# Fitting a helical minibinder to the face of an acetyltransferase

A surface made of strands and loops poses a mixed chemical problem for a helical binder. Nonpolar side chains need covering, but any charge or backbone polar group covered along with them loses water and needs a new partner. The target here was an acetyltransferase from Lactobacillales, possibly a single domain of it, and the binder was a 63-residue miniprotein with two helices. All structures and binding changes were computed predictions, and none was measured.

Target sequence: MSNYKNRQLLNEINSSNIEQSEKNQKIKELLNVNENLYVTIESPFYFDCGTNIHFSGFFHANMNCTFLDYGDIFFGKNVILGPGVSIYTVNHSLEPAKRFSLEAGTVTIGDNVWIGGSSVINPGITVGNNSVIASGSVVTKSVPENVLVGGNPAKIIKIL

Starting binder: GDDDDDEEDLELELEIKEEMQEMLESFQKELKVMKKNGESPEAIEDMKEMLEVMEKELEALPN

Predicted complex (target, then binder):
């Protein structure tokens, strides 16, 4: 299973003192990103698998982001994550009798999306094109296109 | 009530606008570095497109 090897490589990247541009190259190799895409993730960052994060174009994530990619995470083009953003594709069941079971839900982030720092995207969420998630938000329902949402739970603040 | 929500909403809009403006400036500087370092034409074009999108999104947010 490659997940253990991927986490070992991730830990080496996060703990290294090499330049960020060299880290970005190693990160793209680790995540199997098309080398022609501008994809940067500031270290440290974290994932559980490293094999289920999919990029379509420009992507930038600031430091301390977490990608629980047990399920799939799809990013459109022109996506920016502030520091400390968490994207979860997995949770434990809300039913106490099933608490050991993992429940997965694909997360899909559209084109031209900005996710403010310290925000959380829960499993199964779709964020529509051109939408903005204000810093510190907890997104519990899918977000339509062309809106600004914010808060915990996040609500629509404005149509853009 | 509604008045409190409007003030909180406006504060969030202004905060994200400031963050986007700072990131826009950072990416403008990064574009210059990408050109000097000979990044691929595709990566440079991706950055230019992103900068255009950020400028449009900033215009949609309050001053």
């Amino acid at each position: 299973m490659s997940n253990y090897k991927n986490r070992q490589l991730l830990n080496e990247i996060n703990s290294s003192n090499i330049e960020q541009s060299e880290k970005n190259q190693k990160i793209k190799e680790l995540l199997n990103v098309n080398e022609n895409l501008y994809v940067t993730i500031e270290s440290p960052f974290y994932f559980d698998c490293g094999t289920n994060i999919h990029f379509s174009g420009f992507f930038h994530a600031n430091m301390n982001c977490t990608f629980l990619d047990y399920g799939d995470i799809f990013f459109g083009k022109n996506v920016i994550l502030g520091p400390g953003v968490s994207i979860y594709t997995v949770n434990h069941s809300l039913e106490p009798a099933k608490r050991f079971s993992l429940e997965a839900g694909t997360v899909t982030i559209g084109d031209n999306v900005w996710i403010g720092g310290s925000s959380v995207i829960n499993p199964g969420i779709t964020v529509g094109n051109n939408s903005v998630i204000a810093s510190g938000s907890v997104v519990t329902k899918s977000v339509p296109e062309n809106v600004l949402v914010g808060g915990n739970p996040a609500k629509i603040i404005k149509i853009l | 009530g509604d008045d409190d929500d409007d003030e909180e909403d406006l504060e969030l809009e202004l905060e994200i606008k400031e963050e986007m403006q700072e990131m826009l400036e950072s990416f403008q500087k990064e574009l210059k570095v990408m050109k000097k370092n000979g990044e691929s034409p595709e990566a440079i074009e991706d950055m230019k497109e992103m900068l255009e999108v950020m400028e449009k999104e900033l215009e949609a947010l309050p001053n």

The starting binder could not be placed on the target with confidence. Each variant was made from the best design up to that point, called the parent sequence, and compared with it. Edits always refer to binder residues.

## The two helices

The predicted interaction of the E13L variant kept the strength of the parent sequence. The edit replaced an acid in the first helix with a hydrophobic side chain, but neither design had a reliable pose from which to read contacts. It was not kept.

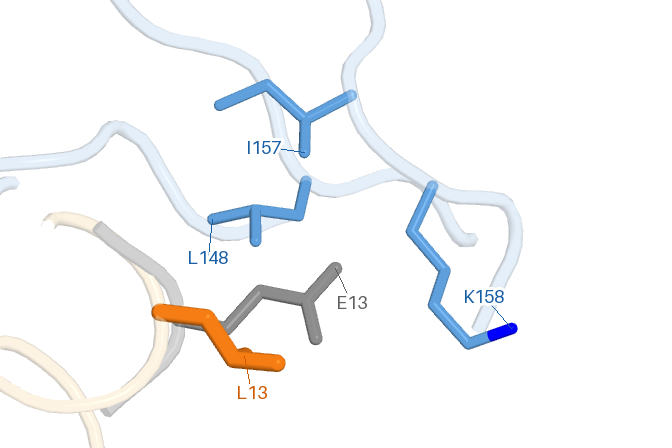
E13L near target L148, I157 and K158, with the old side chain gray, the new one orange and target residues blue. Here and below, any dashes link polar atoms that lie close in one sampled model; the text counts only contacts that most of the models share.

Carrying F27S and M50W, the binder was predicted to bind worse than the parent sequence. The first helix lost an aromatic ring and the second gained a bulky one. With the pose still uncertain, contacts could not explain the decline, and neither edit could be blamed alone. Both were dropped.

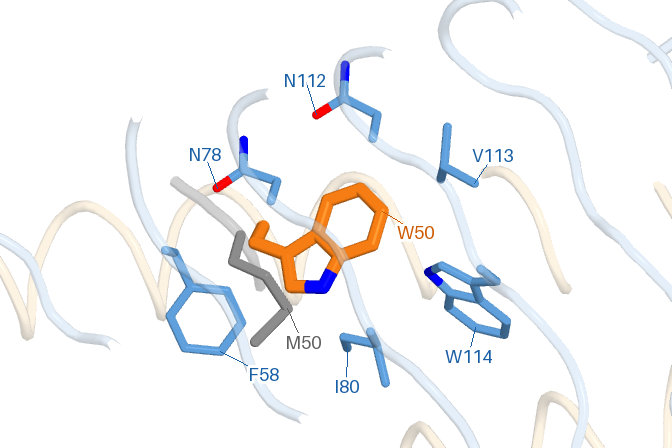
M50W near target F58, N78, I80 and W114.

For E13Q, computed affinity stayed level. Removing the charge while preserving the side chain's shape also left the binder without a dependable placement, and E13 remained.

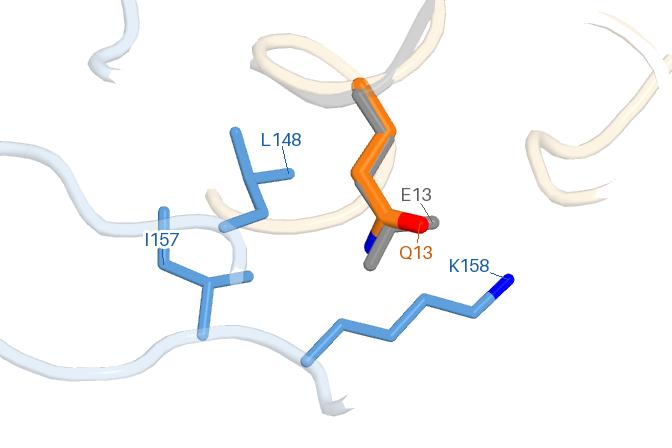
E13Q near target L148, I157 and K158.

## The polar site around target E42

The modelled interaction of the S26R variant gained greatly in strength over the parent sequence. Where the serine design had no settled pose, the arginine in the first helix formed a salt bridge with target E42 and a hydrogen bond to target N62. Arginine's long reach and positively charged, hydrogen-donating tip suited both partners, and probably helped fix the binder in one orientation. S26R was carried forward.

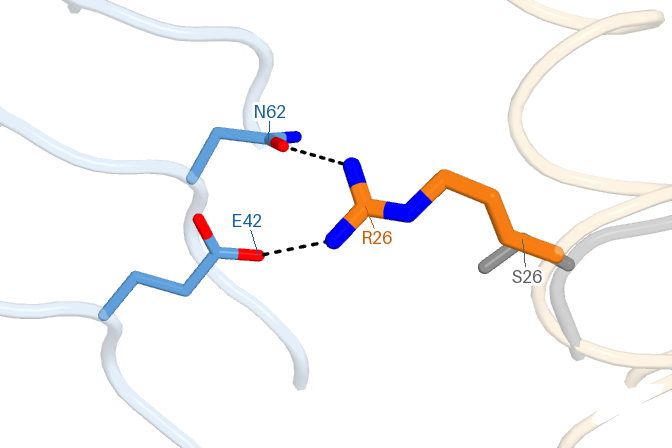
S26R with target E42 and N62.

With R26E and L61F, the binder was expected to bind worse than the parent sequence. The glutamate gave up both of arginine's bonds and found no stable partner, while binder E13 lost its packing against target I157. In the second helix, F61 packed against target L148 and L160, which leucine had only grazed. Placing an acid near target E42 was the likelier cause of the decline, although the edits were not separated. Neither was kept.

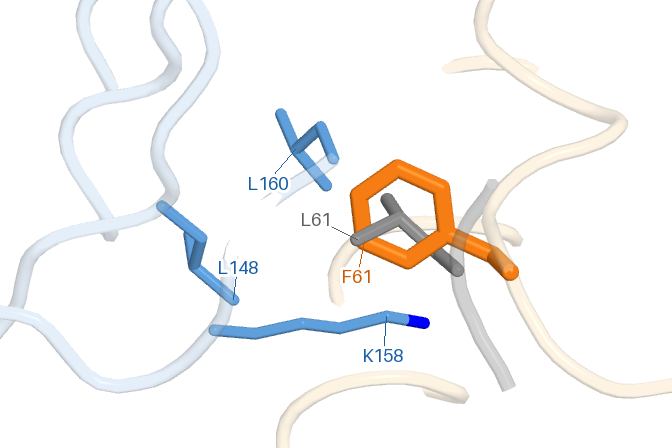
L61F with target L148, K158 and L160.

## The strands around target W114

Computed affinity rose with E57Y. The glutamate in the second helix had only skimmed target N112, V113, W114 and N130. Tyrosine hydrogen-bonded to the backbone of target N112 and N130 and packed against N130, V132 and L160. Elsewhere, binder D9 gained a salt bridge with target K155, and binder M20 picked up target V132 as binder I16 lost it. A large, uncharged side chain apparently suited this partly nonpolar patch better than a carboxylate, and the edit was adopted.

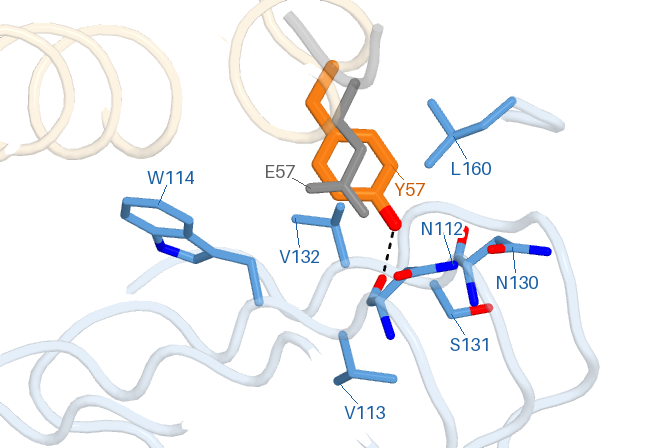
E57Y with target N112, W114, N130, V132 and L160.

The D46Q and Y57M variant made a stronger predicted interaction than the parent sequence. Binder D46, in the second helix, had packed only against target F58. Glutamine retained that contact, added packing against target L37 and Y38, and hydrogen-bonded to the backbone of N36 and Y38. Its longer side chain ends in an amide that can donate hydrogen bonds as well as accept them.

Methionine at 57 surrendered tyrosine's hydrogen bonds and packed instead against target N112, V113 and W114. Binder V53 also reached target N78, and binder A60 reached target L160. Both edits were carried forward, though their separate contributions were unknown.

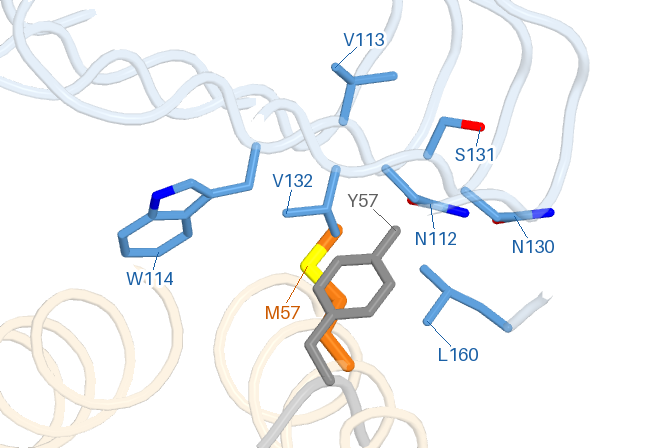
Y57M with target N112, V113, W114, N130, V132 and L160.

Carrying M20I and P62A, the binder was predicted to bind better than the parent sequence. In the first helix, I20 held methionine's contact with target W114 but not with V132, and binder M23 lost target H60. Alanine at 62, like proline, only brushed target K158. Its neighbour L61, however, gained packing against target L148 and a backbone hydrogen bond to K158. Removing proline's backbone constraint may have let the end of the second helix settle, but neither edit was tested alone. Both were kept.

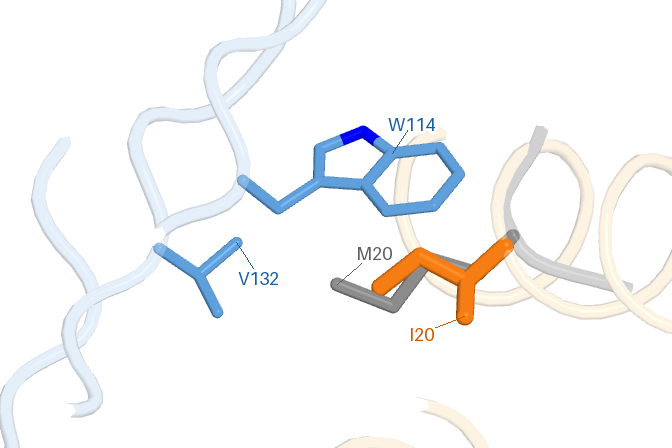
M20I with target W114 and V132.

## The second helix along target L160 and F58

Computed affinity held steady with A60F. Both side chains packed against target L160, and the much larger ring found no additional partner. Alanine stayed.

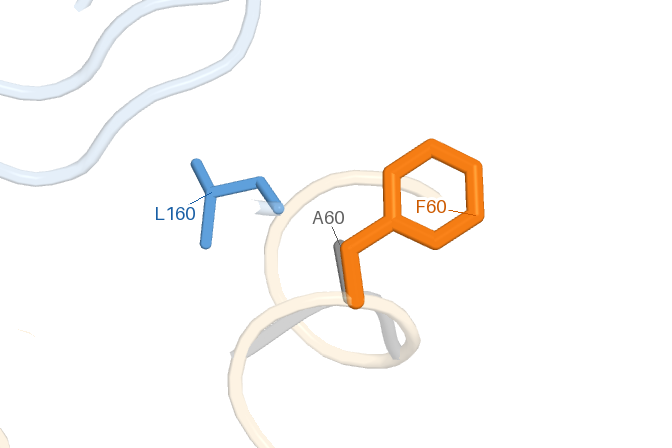
A60F with target L160.

The G1S and M50V variant kept the predicted interaction strength of the parent sequence. Residue 1, in the binder's opening loop, made no lasting target contact in either form. Valine at 50 packed against target F58, N78 and I80, as methionine had, while binder M57 lost target N112 and V113. The pair was not retained.

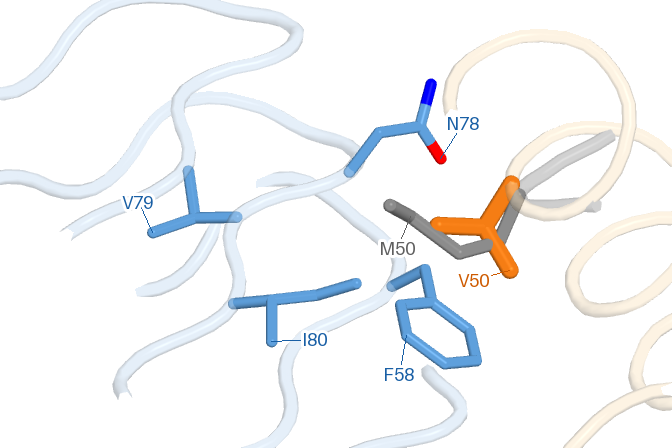
M50V with target F58, N78, V79 and I80.

Carrying M50V alone, the binder was expected to bind like the parent sequence. Target F58, N78 and I80 again remained in contact, suggesting that a compact hydrophobic side chain was enough here. With no gain, methionine remained.

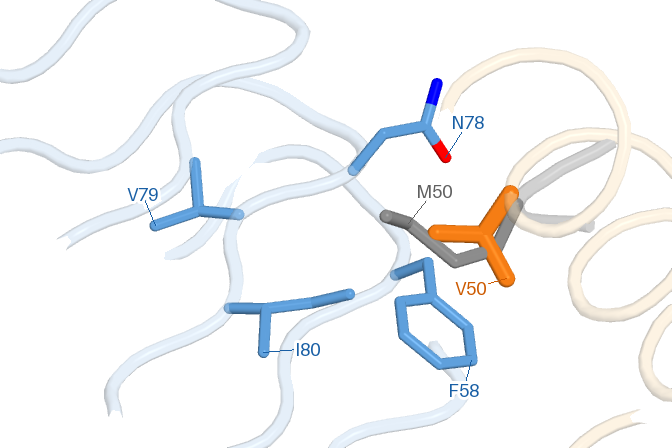
M50V beside target F58, N78, V79 and I80.

## The opening loop and first helix

D2L left computed affinity about unchanged. Neither aspartate nor leucine at this loop position engaged the target, so the added hydrophobic surface had nothing to cover. Binder M54 lost its packing against target I80 without evident cost. The edit was dropped.

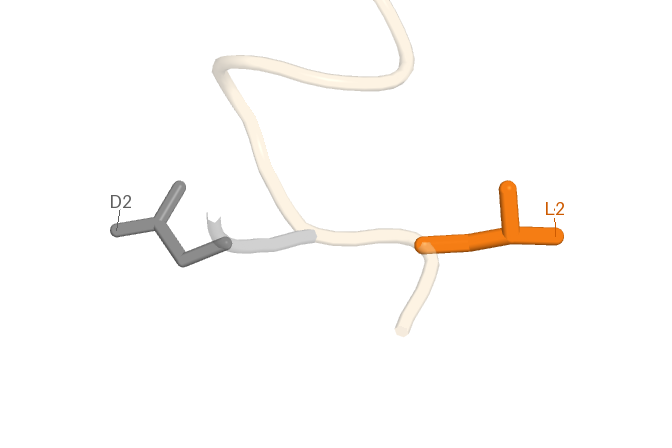
D2L, with the old binder laid onto the new pose and no target residue close enough to be drawn.

The modelled interaction of the Q21E variant matched that of the parent sequence. This position in the first helix had no persistent target contact, whether neutral or charged. Binder M23 regained target H60, but that brought no clear benefit, and Q21 stayed.

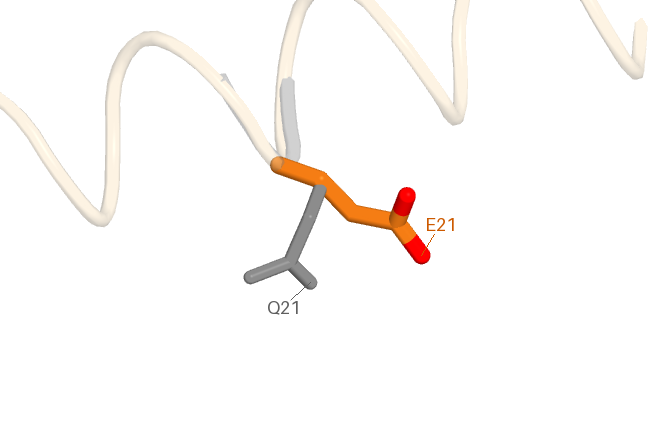
Q21E, with no target residue close enough to be drawn.

With D9E and A43L, the binder was predicted to bind about as well as the parent sequence. Glutamate at 9 still packed against target I157 but lacked aspartate's salt bridge with K155. In the second helix, L43 added target L37 to alanine's contact with Y38. The loss and gain may have offset each other, or both may have been minor. Neither edit was adopted.

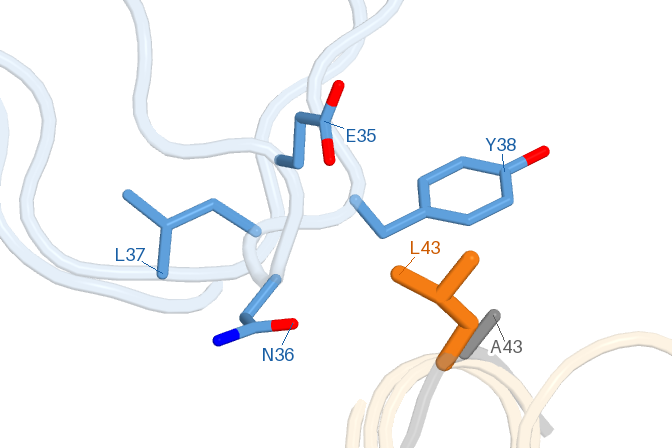
A43L with target E35, N36, L37 and Y38.

Computed affinity showed no clear change with L12K and N63G. Lysine in the first helix packed against target G150 and I157 just as leucine had, presumably using the hydrocarbon portion of its side chain. Residue 63, at the binder's tail, made only glancing contact with target K158 in either form. The parent sequence was retained.

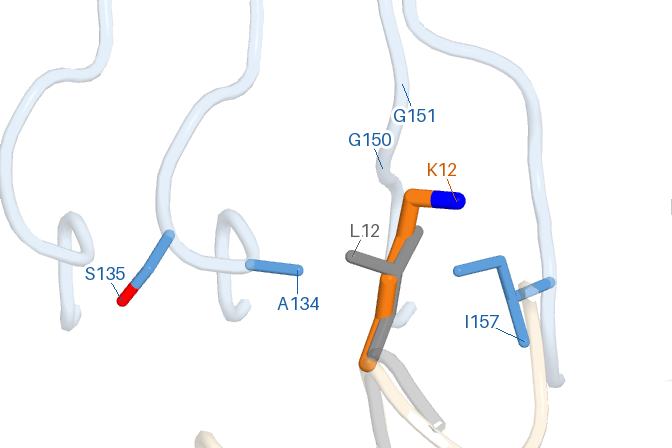
L12K with target A134, S135, G150, G151 and I157.

The G1S and D9E variant held the predicted interaction strength of the parent sequence. Residue 1 again had no stable partner. This time E9 preserved both the salt bridge with target K155 and the packing against I157. Since D9E variants ranked alike with and without the bridge, it seemed not to be decisive. These edits were set aside.

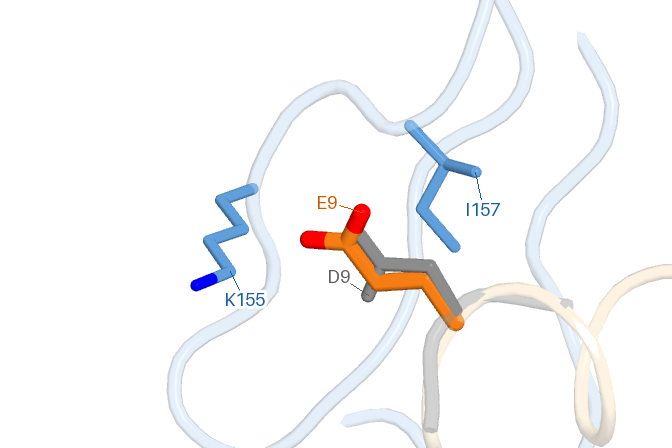
D9E with target K155 and I157.

## The loop at target K77 and N78

Carrying E49K, the binder was expected to bind like the parent sequence. The glutamate in the second helix had formed a salt bridge with target K77, and had hydrogen-bonded to and packed against N78. Lysine retained only a faint contact with N78. The contacts did not explain why this loss cost so little, though exposed polar pairs often gain little over their interactions with water. E49 was kept.

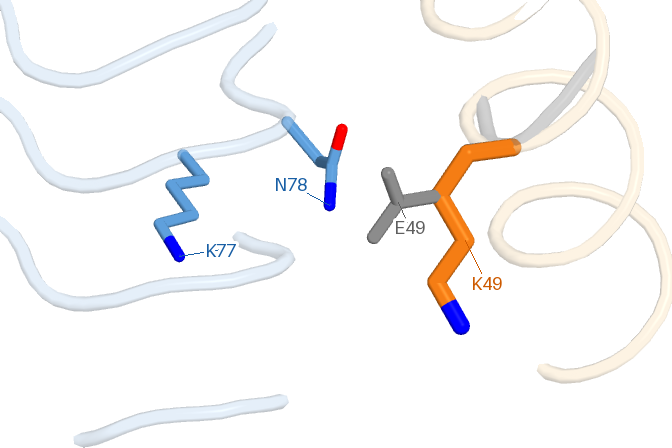
E49K with target K77 and N78.

For M50V with K56R, computed affinity was again level. Valine maintained the packing against target F58, N78 and I80, and neither basic residue at 56 in the second helix held a target contact. Neither edit was carried forward.

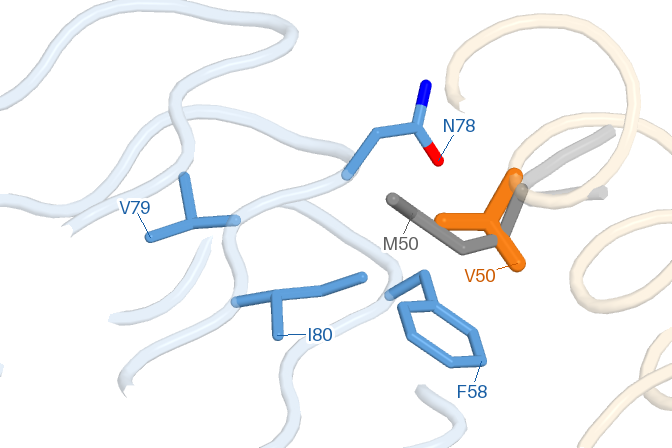
M50V against target F58, N78, V79 and I80.

## What the target favored

The best design combined M20I, S26R, D46Q, E57M and P62A. It had a confidently modelled interface and was predicted to bind far better than the start.

Final binder: GDDDDDEEDLELELEIKEEIQEMLERFQKELKVMKKNGESPEAIEQMKEMLEVMEKMLEALAN

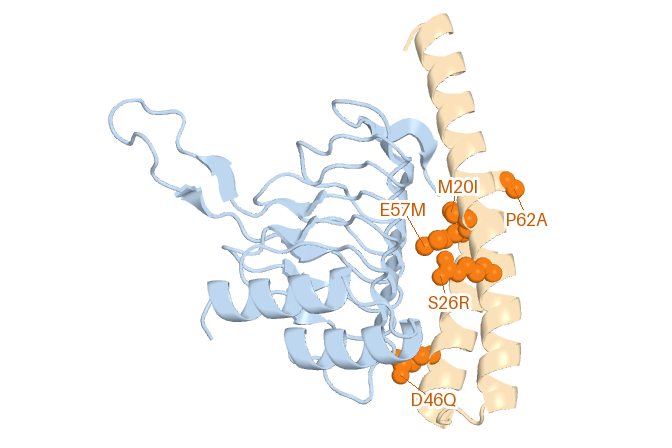
The whole final complex, with the target pale blue, the binder pale orange and side chains that differ from the start shown as orange spheres.

The predictions favored a broad hydrophobic contact flanked by polar partners. Binder I16, I20, M23, M54 and M57 gathered around target W114, while binder F27, M47 and M50 covered target F58. Binder M34 and A43 met target Y38, and binder A60 and L61 met target L160.

The clearest preference was for arginine at binder position 26, facing target E42. Position 57 favored a sizeable uncharged side chain over glutamate. Glutamine at 46, bonding to the backbone of target N36 and Y38, belonged to an improving pair of edits, as did isoleucine at 20 with alanine at 62, which accompanied a backbone bond from binder L61 to target K158.

The predictions argued against an acid at 26 and against combining serine at 27 with tryptophan at 50, though both warnings came from double edits. Extra bulk at 60 and changes at the noncontacting positions 1, 2, 21 and 56 offered no predicted gain. Position 50 tolerated either methionine or valine, and the salt bridges from binder positions 9 and 49 appeared dispensable.